# Interface review of an antibody Fv against an Apilactobacillus DUF2922 protein

The surface covered by this antibody lay where a helix of the target, a DUF2922 domain-containing protein from Apilactobacillus, met its neighbouring strands. Aliphatic and aromatic side chains formed a hydrophobic patch there, bordered by loops and polar residues.

Target sequence: MKKLELTFKSENGKNKNLGFNYVEGDLTADKVMPAMQRLAELNLFRDKDGSLYQEPVAAKIVDTTNQVLFDKRIKTNTSAK

Starting Fv: VH: QVELVQSGAEVKKPGESLKISCKGSGYIFYDSALGWVRQAPGKGLEWMGEIKLIFDIIEYSPSFQGQVTISADKSISTAYLQWSSLKASDTAMYYCARHFITRPEFDYWGQGTLVTVSS VL: DIALTQPASVSGSPGQSITISCTGTSSDIGDYDYVSWYQQHPGKAPKLMIYEDDKRPSGVSNRFSGSKSGNTASLTISGLQAEDEADYYCSSKDESSFQWVFGGGTKLTVL

In silico complex, binder last:
């Protein structure tokens, strides 16, 4: 399972995080930065939670995997991703 | 204004494939996310997953992971929900619904697509 | 992992006020997770009635109001009318799992 974590600067100068789980999609800085900029524009224009997501600061992909070395209880695999 | 128009009702047999659609108009399609919500006969609403068009990424509810495929064609402002092998338990109304990923509410909904799976 | 609990049904007479509750099963719903409310008439798509706990979209009657206190959100309908007879769903996004959650729904009957 992968998670996209975005960090924005709020109107008040505080860091605000926005996170999503996902299983499909290719993300690069060249794609993410313009999308974050567009989200900031939409927040300001639409006044939803816009004061919270004003300026893009960072984006990261968090990819967490487990490698099970031993479990006598396991009967079926759960597929994630 | 904003409108989500879904494909028509479907009557299928178990084991058949199906792809239903949701076309958005009246807004910039790729600024948002489009979610799919299932409602079995006489039951409540269940979020199945969504495509976050602004990032071109897809999320599934754990209950529906591996059961359906969500996709979109941005060139025609259309999202899809697809089964490779339908089950009788897939009989339900399926809605598409829009939200902005900075917002928790679904502000516009399609009219629904009734899928009936029976022998 | 949030579950949203609603009463299965509520009823009221024309002109009365009624309240539908939506209670989270974890403390996270009470910690600034916004709640939205949807009205669904039979055979129709859901319609957004309340967002951000207490805000109305344009075109929604001011007879509908929302509130949230602690781990419970409430939808109040004043001046009950026959056309208010419908199913009502609360919804929120679980901040920890990022999953959307709908309540089980409440059938409102106008007697």
């Amino acid at each position: 399972m992968k998670k996209l974590e975005l960090t924005f600067k709020s109107e008040n100068g505080k860091n605000k995080n926005l996170g999503f789980n996902y299983v499909e999609g290719d993300l690069t800085a060249d794609k993410v930065m313009p999308a974050m900029q567009r989200l900031a524009e939409l927040n300001l224009f639409r006044d939803k939670d816009g004061s919270l997501y004003q300026e893009p600061v960072a984006a990261k992909i968090v990819d967490t995997t487990n490698q099970v070395l031993f479990d006598k209880r396991i009967k079926t695999n759960t597929s994630a991703k | 204004q904003v409108e989500l128009v879904q494909s028509g009702a479907e009557v299928k047999k178990p084991g058949e494939s199906l792809k239903i659609s949701c076309k958005g108009s009246g807004y910039i399609f790729y600024d948002s996310a489009l979610g799919w919500v299932r409602q079995a006969p006489g039951k409540g609403l269940e979020w199945m997953g969504e495509i976050k068009l602004i990032f071109d990424i897809i999320e599934y509810s754990p209950s529906f992971q591996g059961q359906v495929t969500i996709s979109a064609d941005k060139s025609i402002s259309t999202a899809y929900l697809q089964w490779s092998s339908l089950k009788a338990s897939d009989t339900a109304m399926y809605y598409c619904a829009r939200h902005f990923i900075t917002r928790p509410e679904f502000d516009y909904w399609g009219q629904g697509t009734l899928v009936t799976v029976s022998s | 992992d949030i579950a949203l609990t609603q009463p299965a049904s509520v009823s009221g007479s024309p002109g009365q006020s009624i309240t539908i509750s939506c209670t989270g099963t974890s403390s996270d719903i009470g910690d600034y997770d916004y709640v939205s409310w949807y009205q669904q008439h039979p055979g129709k798509a859901p319609k957004l009635m309340i967002y951000e706990d207490d805000k109305r979209p344009s075109g929604v009657s001011n007879r509908f109001s929302g509130s949230k206190s602690g781990n419970t959100a409430s939808l109040t309908i004043s001046g009950l009318q026959a056309e208010d007879e419908a199913d009502y769903y609360c919804s929120s996004k679980d901040e920890s799992s990022f999953q959307w959650v709908f309540g089980g729904g409440t059938k409102l009957t106008v007697l």

No affinity was measured for these designs; the structures and outcomes alike were computed predictions. HC and LC mark the binder's heavy and light chains, each numbered sequentially rather than by an antibody scheme, and residues without a chain label belong to the target. In each trial, a script made replacements in the incumbent, the best design up to that point.

## CDR-H2 and the face between helix and strands

In trial 1, HC I58L with LC Y34W appeared inconsequential for predicted binding. HC L58 kept the hydrogen bonds to V23 and E24, as might be expected of bonds between backbones, and still rested against E24. Neither aromatic residue at LC 34 made steady contact, and HC D31 lost its packing against R38. The starting design remained the incumbent.

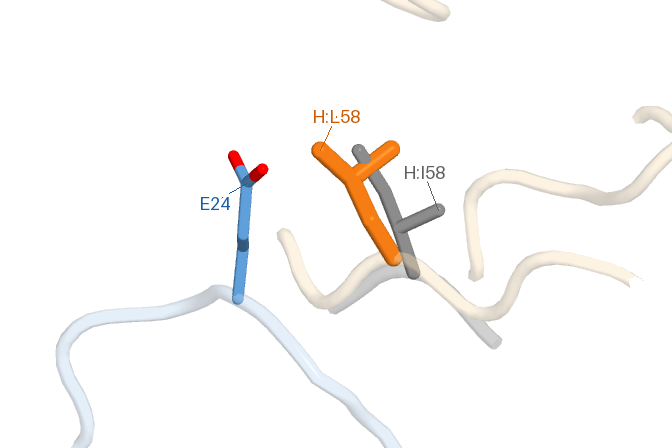
HC I58L is shown beside target E24, with the old side chain gray, the new one orange and the target's residues blue. The close-ups each come from a single predicted structure, whose polar contacts are dashed; the discussion ignores those that don't recur across predictions.

Trial 2 paired HC F55W with HC F100Y, which seemed to hurt predicted binding badly. HC F55 had nestled among L4, L6, V32, A35 and L39, whereas HC F100, in CDR-H3, had no steady partner. The variant could not be placed reliably. Tryptophan may have been too bulky for that patch, although the replacements were not tested separately.

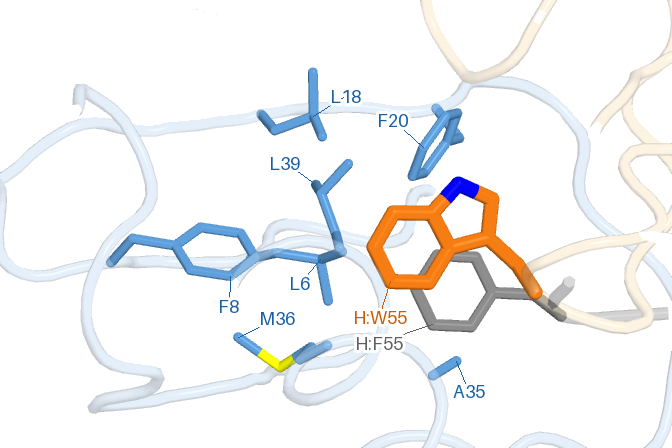
HC F55W is shown with target L6, F20, A35 and L39.

HC I54W and HC I58L, in trial 3, were predicted to render the binder far less potent than the incumbent. No dependable pose emerged. HC I54 had lain against the helix at A35, R38 and L39. Since HC I58L had been tolerated in trial 1, crowding of the helix by tryptophan was the likelier explanation.

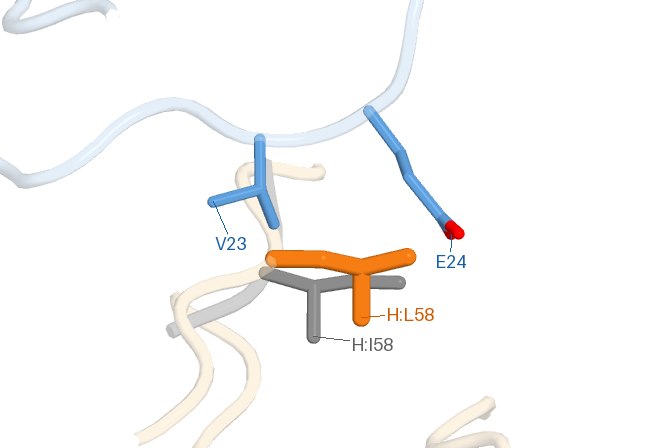
HC I58L is shown with target V23 and E24.

For trial 4, the HC D31L and LC F98Y variant, the computed verdict was an impaired binder. HC D31, in CDR-H1, had formed a salt bridge with R38 and touched L42, while LC F98, in CDR-L3, had covered K3, G19 and N21. Leucine removed a charge and tyrosine added a hydroxyl, but the pose was too uncertain to show which mattered.

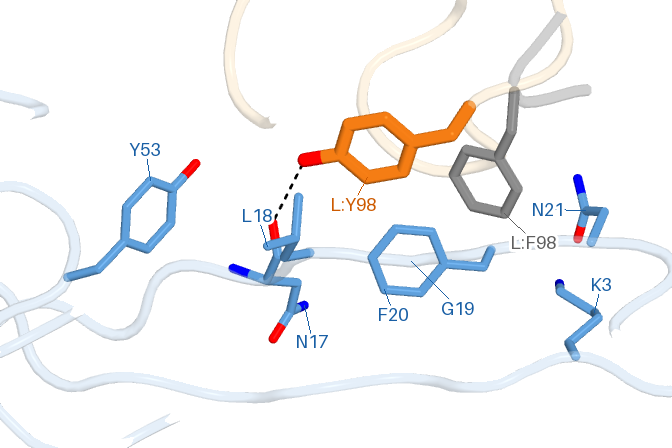
LC F98Y is shown with target K3, G19, F20 and N21.

With HC F55Y and HC I57P in trial 5, the modelled complex weakened sharply. HC I57 had leaned on Y22 and L27, beside the patch holding HC F55, and the variant had no trustworthy pose. A hydroxyl is costly to bury among hydrocarbons and proline restricts a loop's backbone, so either could have been responsible.

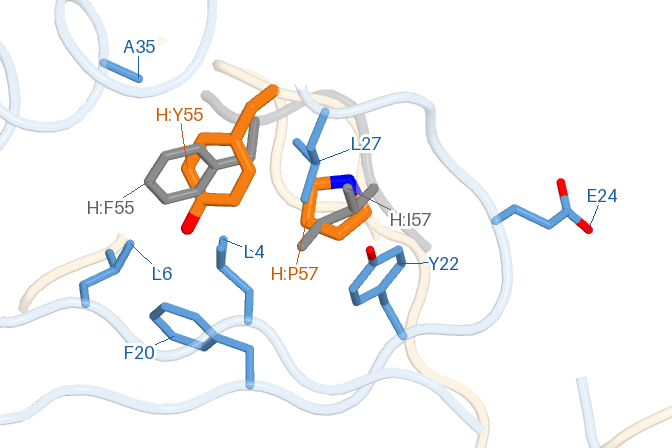
HC F55Y and HC I57P are overlaid on the earlier design's pose near target L4, L6, Y22 and L27.

## CDR-H2 and the light chain around the rim

With HC E59D and LC S97T in place, the trial 6 binder was predicted to bind better. The shorter acid in CDR-H2 touched Y22 as well as N21. LC S97 had only grazed N21, but LC T97 made a backbone hydrogen bond to it, and HC Q65 gained contact with V23. The pair plausibly improved the fit along this rim, and both were carried into the new incumbent.

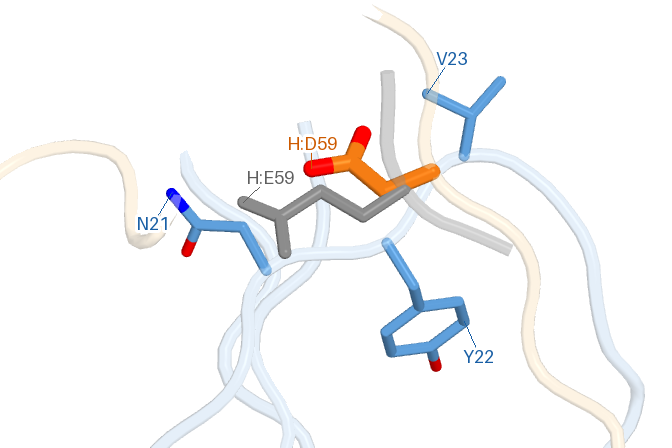
HC E59D is shown with target N21, Y22 and V23.

In trial 7, HC I57G with LC E52Y appeared detrimental to predicted binding. Glycine gave up the packing against Y22 and L27 and merely brushed Y22 and V23, while LC Y52 scarcely reached D49. The pose shifted: HC I58 lost its backbone bonds to V23 and E24, and L39 met HC T102 instead of HC F55. The isoleucine at HC 57 may have helped hold CDR-H2 in register.

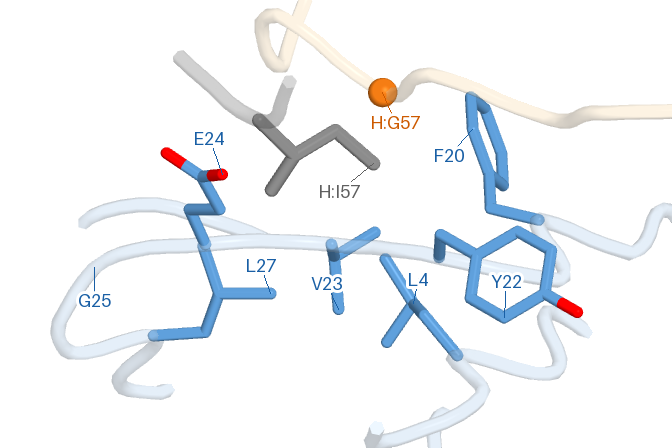
HC I57G is shown with target Y22, V23, E24 and L27.

Trial 8 combined HC I54N and HC F55H, which seemed to hurt predicted binding severely. The original pair had covered the helix around A35 and L39, with HC F55 also reaching L4, L6 and F20. The variant found no reliable placement. Polar side chains probably paid to shed water here without finding hydrogen-bond partners in return.

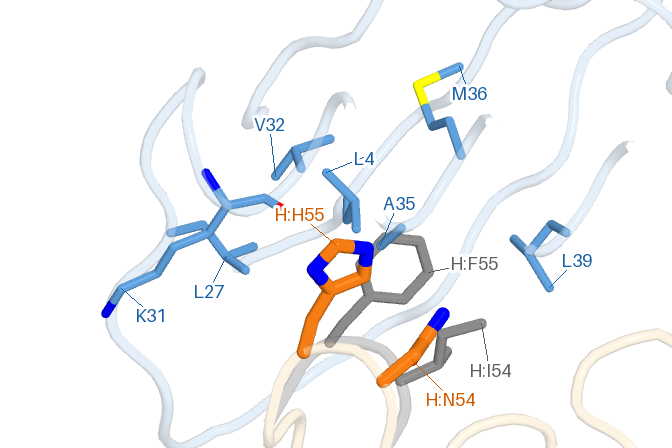
HC I54N and HC F55H are overlaid on the earlier design's pose near target L4, V32, A35 and L39.

HC I57L and LC Y34W, in trial 9, were predicted to leave the binder less potent. Leucine kept Y22 and L27 and added L4 and G25, while LC W34 lost a glancing contact with K48. Elsewhere, HC K52 bonded to the N21 backbone and HC F100 met L44. These mostly added contacts did not explain the decline.

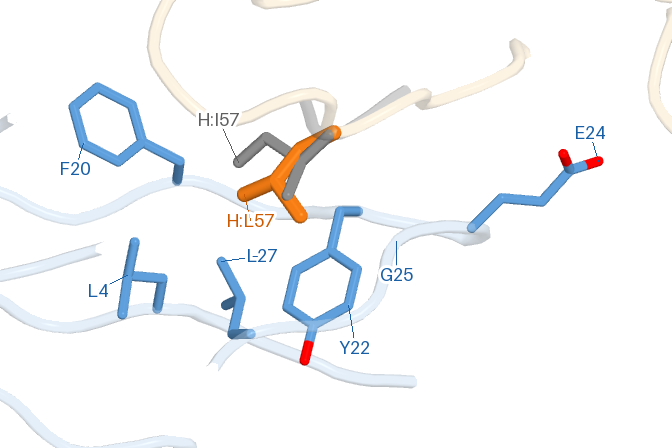
HC I57L is shown with target L4, Y22, G25 and L27.

For trial 10, carrying HC I57L and HC D59R, the computed verdict was a greatly impaired binder. The incumbent's contacts with N21, Y22 and L27 gave way to an uncertain pose. The decline exceeded that of trial 9, which shared the leucine, suggesting that a long, positive arginine was a poor substitute for the short acid beside N21 and Y22.

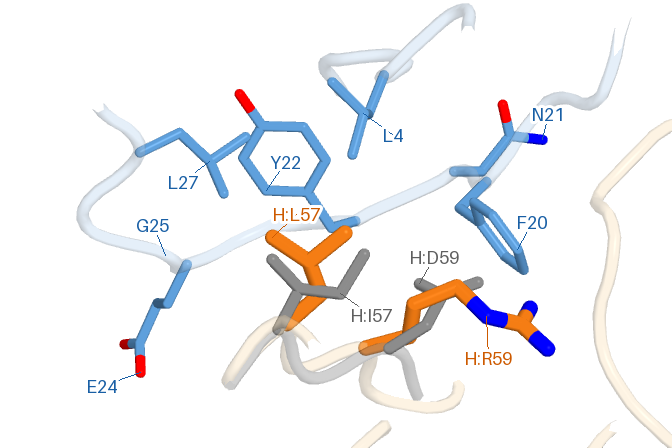
HC I57L and HC D59R are shown with target N21, Y22, E24 and L27.

## The heavy-chain loops across the hydrophobic patch

Following HC F55H and HC F100W in trial 11, the modelled complex weakened greatly. HC F100 had lacked a steady contact, and the variant's contacts could not be assigned with confidence. As in trial 8, a polar imidazole replaced the phenyl ring against L4, L6 and L39, a plausible common cause, though neither trial isolated it.

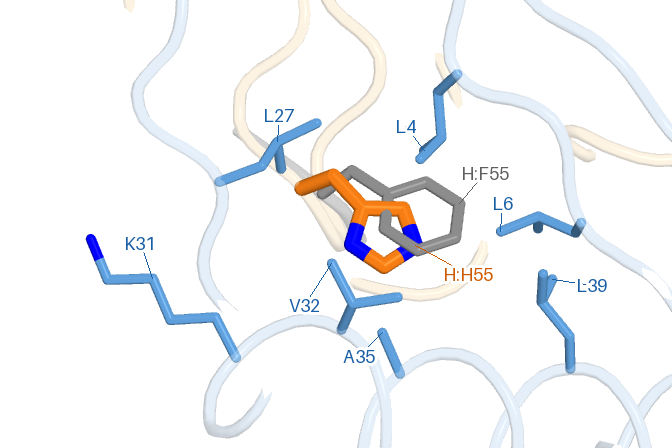
HC F55H is overlaid on the earlier design's pose near target L4, L6, V32 and L39.

With HC D31R and HC I58P in place, the trial 12 binder was expected to bind about as well as the incumbent, which was retained. HC R31 kept L42 but lost the R38 salt bridge. Proline, which has no backbone amide hydrogen, lost the bonds to V23 and E24 and only skimmed F20 and N21.

In the shifted pose, HC F55 traded L4 for M36, while HC I57 and HC D59 left Y22 and N21, respectively, and met F20. This repacking may have offset the missing polar contacts.

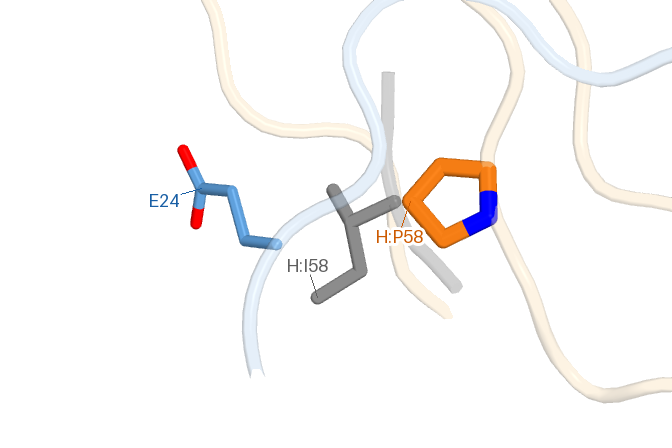
HC I58P is shown beside target E24.

In trial 13, HC Y30T with HC I101V appeared beneficial to predicted binding. Neither residue at HC 30 held a steady contact, and valine kept isoleucine's partners, F20 and L39. The gains came elsewhere in CDR-H3, where HC F100 settled against L42 and L44 and HC R103 bonded to the L44 backbone. Smaller side chains may have let the loops seat differently. Both replacements entered the incumbent.

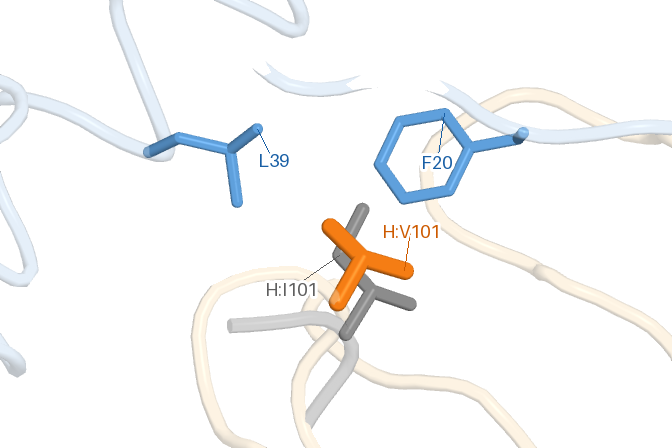
HC I101V is shown with target F20 and L39.

Trial 14 introduced HC D56S and HC D59H, which seemed to hurt predicted binding greatly. HC 56 only grazed E24 and G25 before and after, while HC H59 kept N21 but lost Y22. The hydrogen bond from HC Y60 to E24 disappeared, as did the packing of HC Q65 on V23 and HC F100 on L44. Histidine's bulk, or the removal of negative charge from CDR-H2, may have loosened the rim.

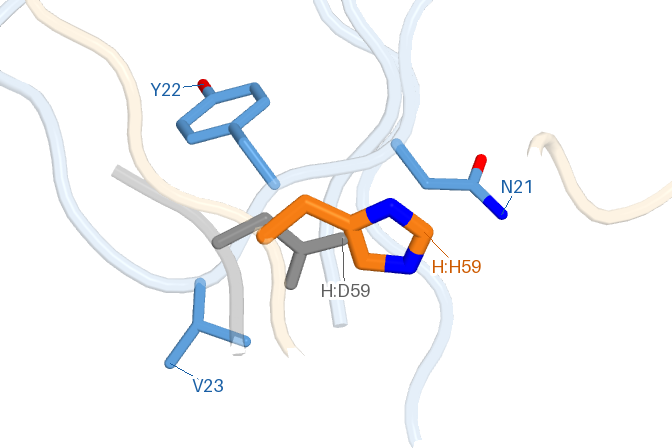
HC D59H is shown with target N21, Y22 and V23.

HC F55R and HC F100L, in trial 15, were predicted to make the binder far less potent. Both positions had held hydrophobic contacts, HC F55 in the central patch and HC F100 on L42 and L44, and no credible pose remained. Burying arginine's charge was a likely penalty, although the smaller leucine could also have contributed.

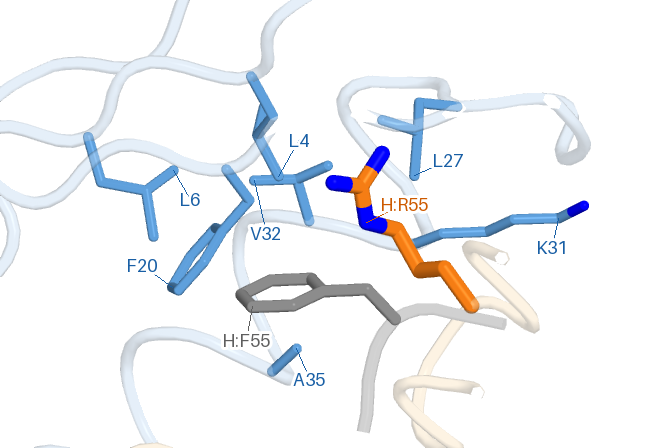
HC F55R is overlaid on the earlier design's pose near target L4, L6, F20 and V32.

## CDR-H3 and the loop beyond the helix

For trial 16, the HC P104F and LC Q99L variant, the computed verdict was an improved binder. Proline had touched F45, whereas phenylalanine spanned F45 and the strand residue L18, plausibly covering more hydrophobic surface. LC 99 made no steady contact in either form, but an indirect effect remained possible. LC K93 gained a hydrogen bond to the G19 backbone, while HC F55 lost F20 and HC F100 lost L42. Both replacements were carried forward.

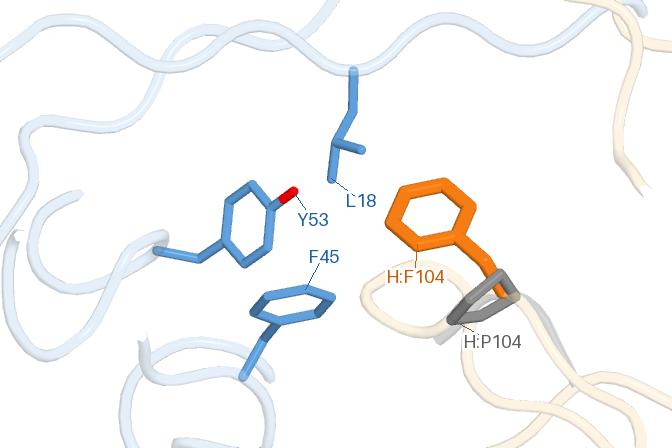
HC P104F is shown with target L18, F45 and Y53.

With HC D59E and HC F100E in trial 17, the modelled complex weakened sharply. Restoring glutamate at HC 59 kept N21 but forfeited Y22. HC E100 exchanged packing on L44 for packing and a salt bridge with R46. HC R103 lost its hold on L44, and HC D31 its packing against R38. The new charge pair apparently could not repay those losses.

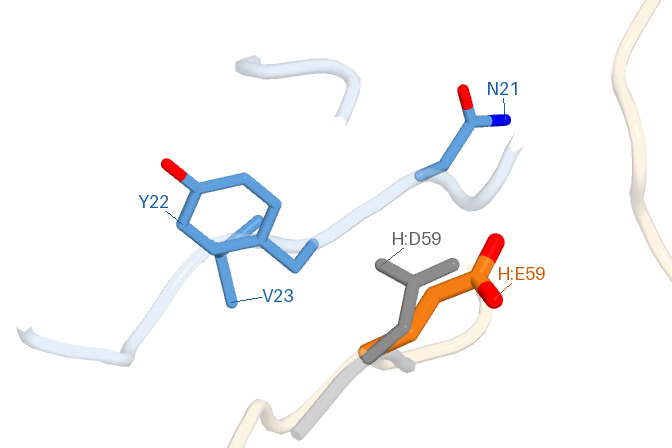
HC D59E is shown with target N21, Y22 and V23.

With HC F55L and HC T102V in place, the trial 18 binder was predicted to bind worse. Leucine retained L4 and A35 and gained F20, but no longer reached L6, V32 or L39. Valine added L18 and L44 to threonine's partners, L39 and Y53, while HC F104 lost L18 and LC K93 lost its bond to G19. Leucine may have underfilled the patch, or valine may have displaced its neighbours. The incumbent stood.

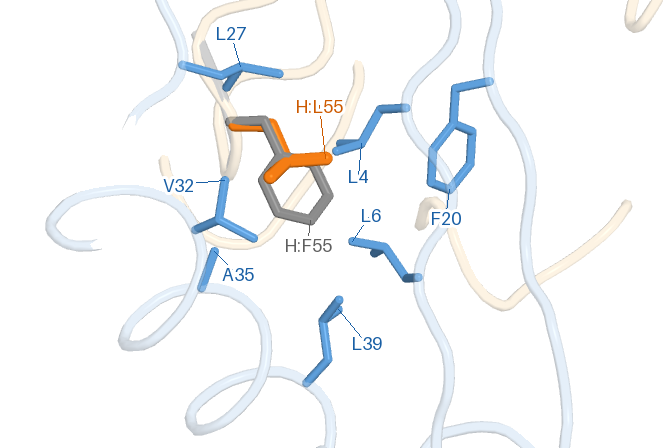
HC F55L is shown with target L4, L6, F20, V32, A35 and L39.

## The interface as a whole

The best design came from trial 16 and was predicted to bind far better than the start. It carried HC Y30T, HC E59D, HC I101V, HC P104F, LC S97T and LC Q99L.

Final Fv: VH: QVELVQSGAEVKKPGESLKISCKGSGYIFTDSALGWVRQAPGKGLEWMGEIKLIFDIIDYSPSFQGQVTISADKSISTAYLQWSSLKASDTAMYYCARHFVTRFEFDYWGQGTLVTVSS VL: DIALTQPASVSGSPGQSITISCTGTSSDIGDYDYVSWYQQHPGKAPKLMIYEDDKRPSGVSNRFSGSKSGNTASLTISGLQAEDEADYYCSSKDESTFLWVFGGGTKLTVL

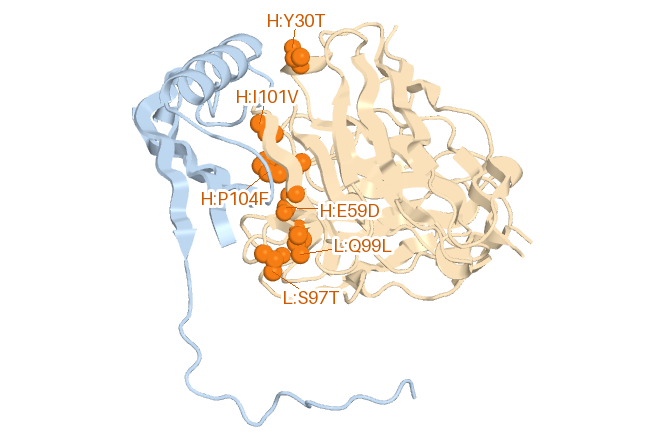
The final complex is shown with the target pale blue, the binder pale orange and the side chains that differ from the start as orange spheres.

The predictions favored a hydrophobic centre in CDR-H2: phenylalanine at HC 55 among L4, L6, V32, A35 and L39, flanked by isoleucines at HC 54 on the helix and HC 57 on Y22 and L27. At the rim, they favored a short acid at HC 59 beside N21 and Y22, together with threonine at LC 97, while LC F98 covered the adjacent strands. In CDR-H3, the preferred design placed a compact valine at HC 101 on F20 and L39, with aromatic rings at HC 100 on L44 and HC 104 on L18 and F45. Because replacements came in pairs, these individual preferences remained inferences.

The predictions argued against larger, smaller, polar or charged substitutes at HC 55, bulky or polar ones at HC 54, glycine, proline or leucine at HC 57, and longer side chains at HC 59. HC 58 was more forgiving, and the R38 salt bridge was dispensable in one shifted pose. Extra contacts alone did not ensure better predicted binding; the gains came from keeping the hydrophobic centre intact and adjusting the loops around it.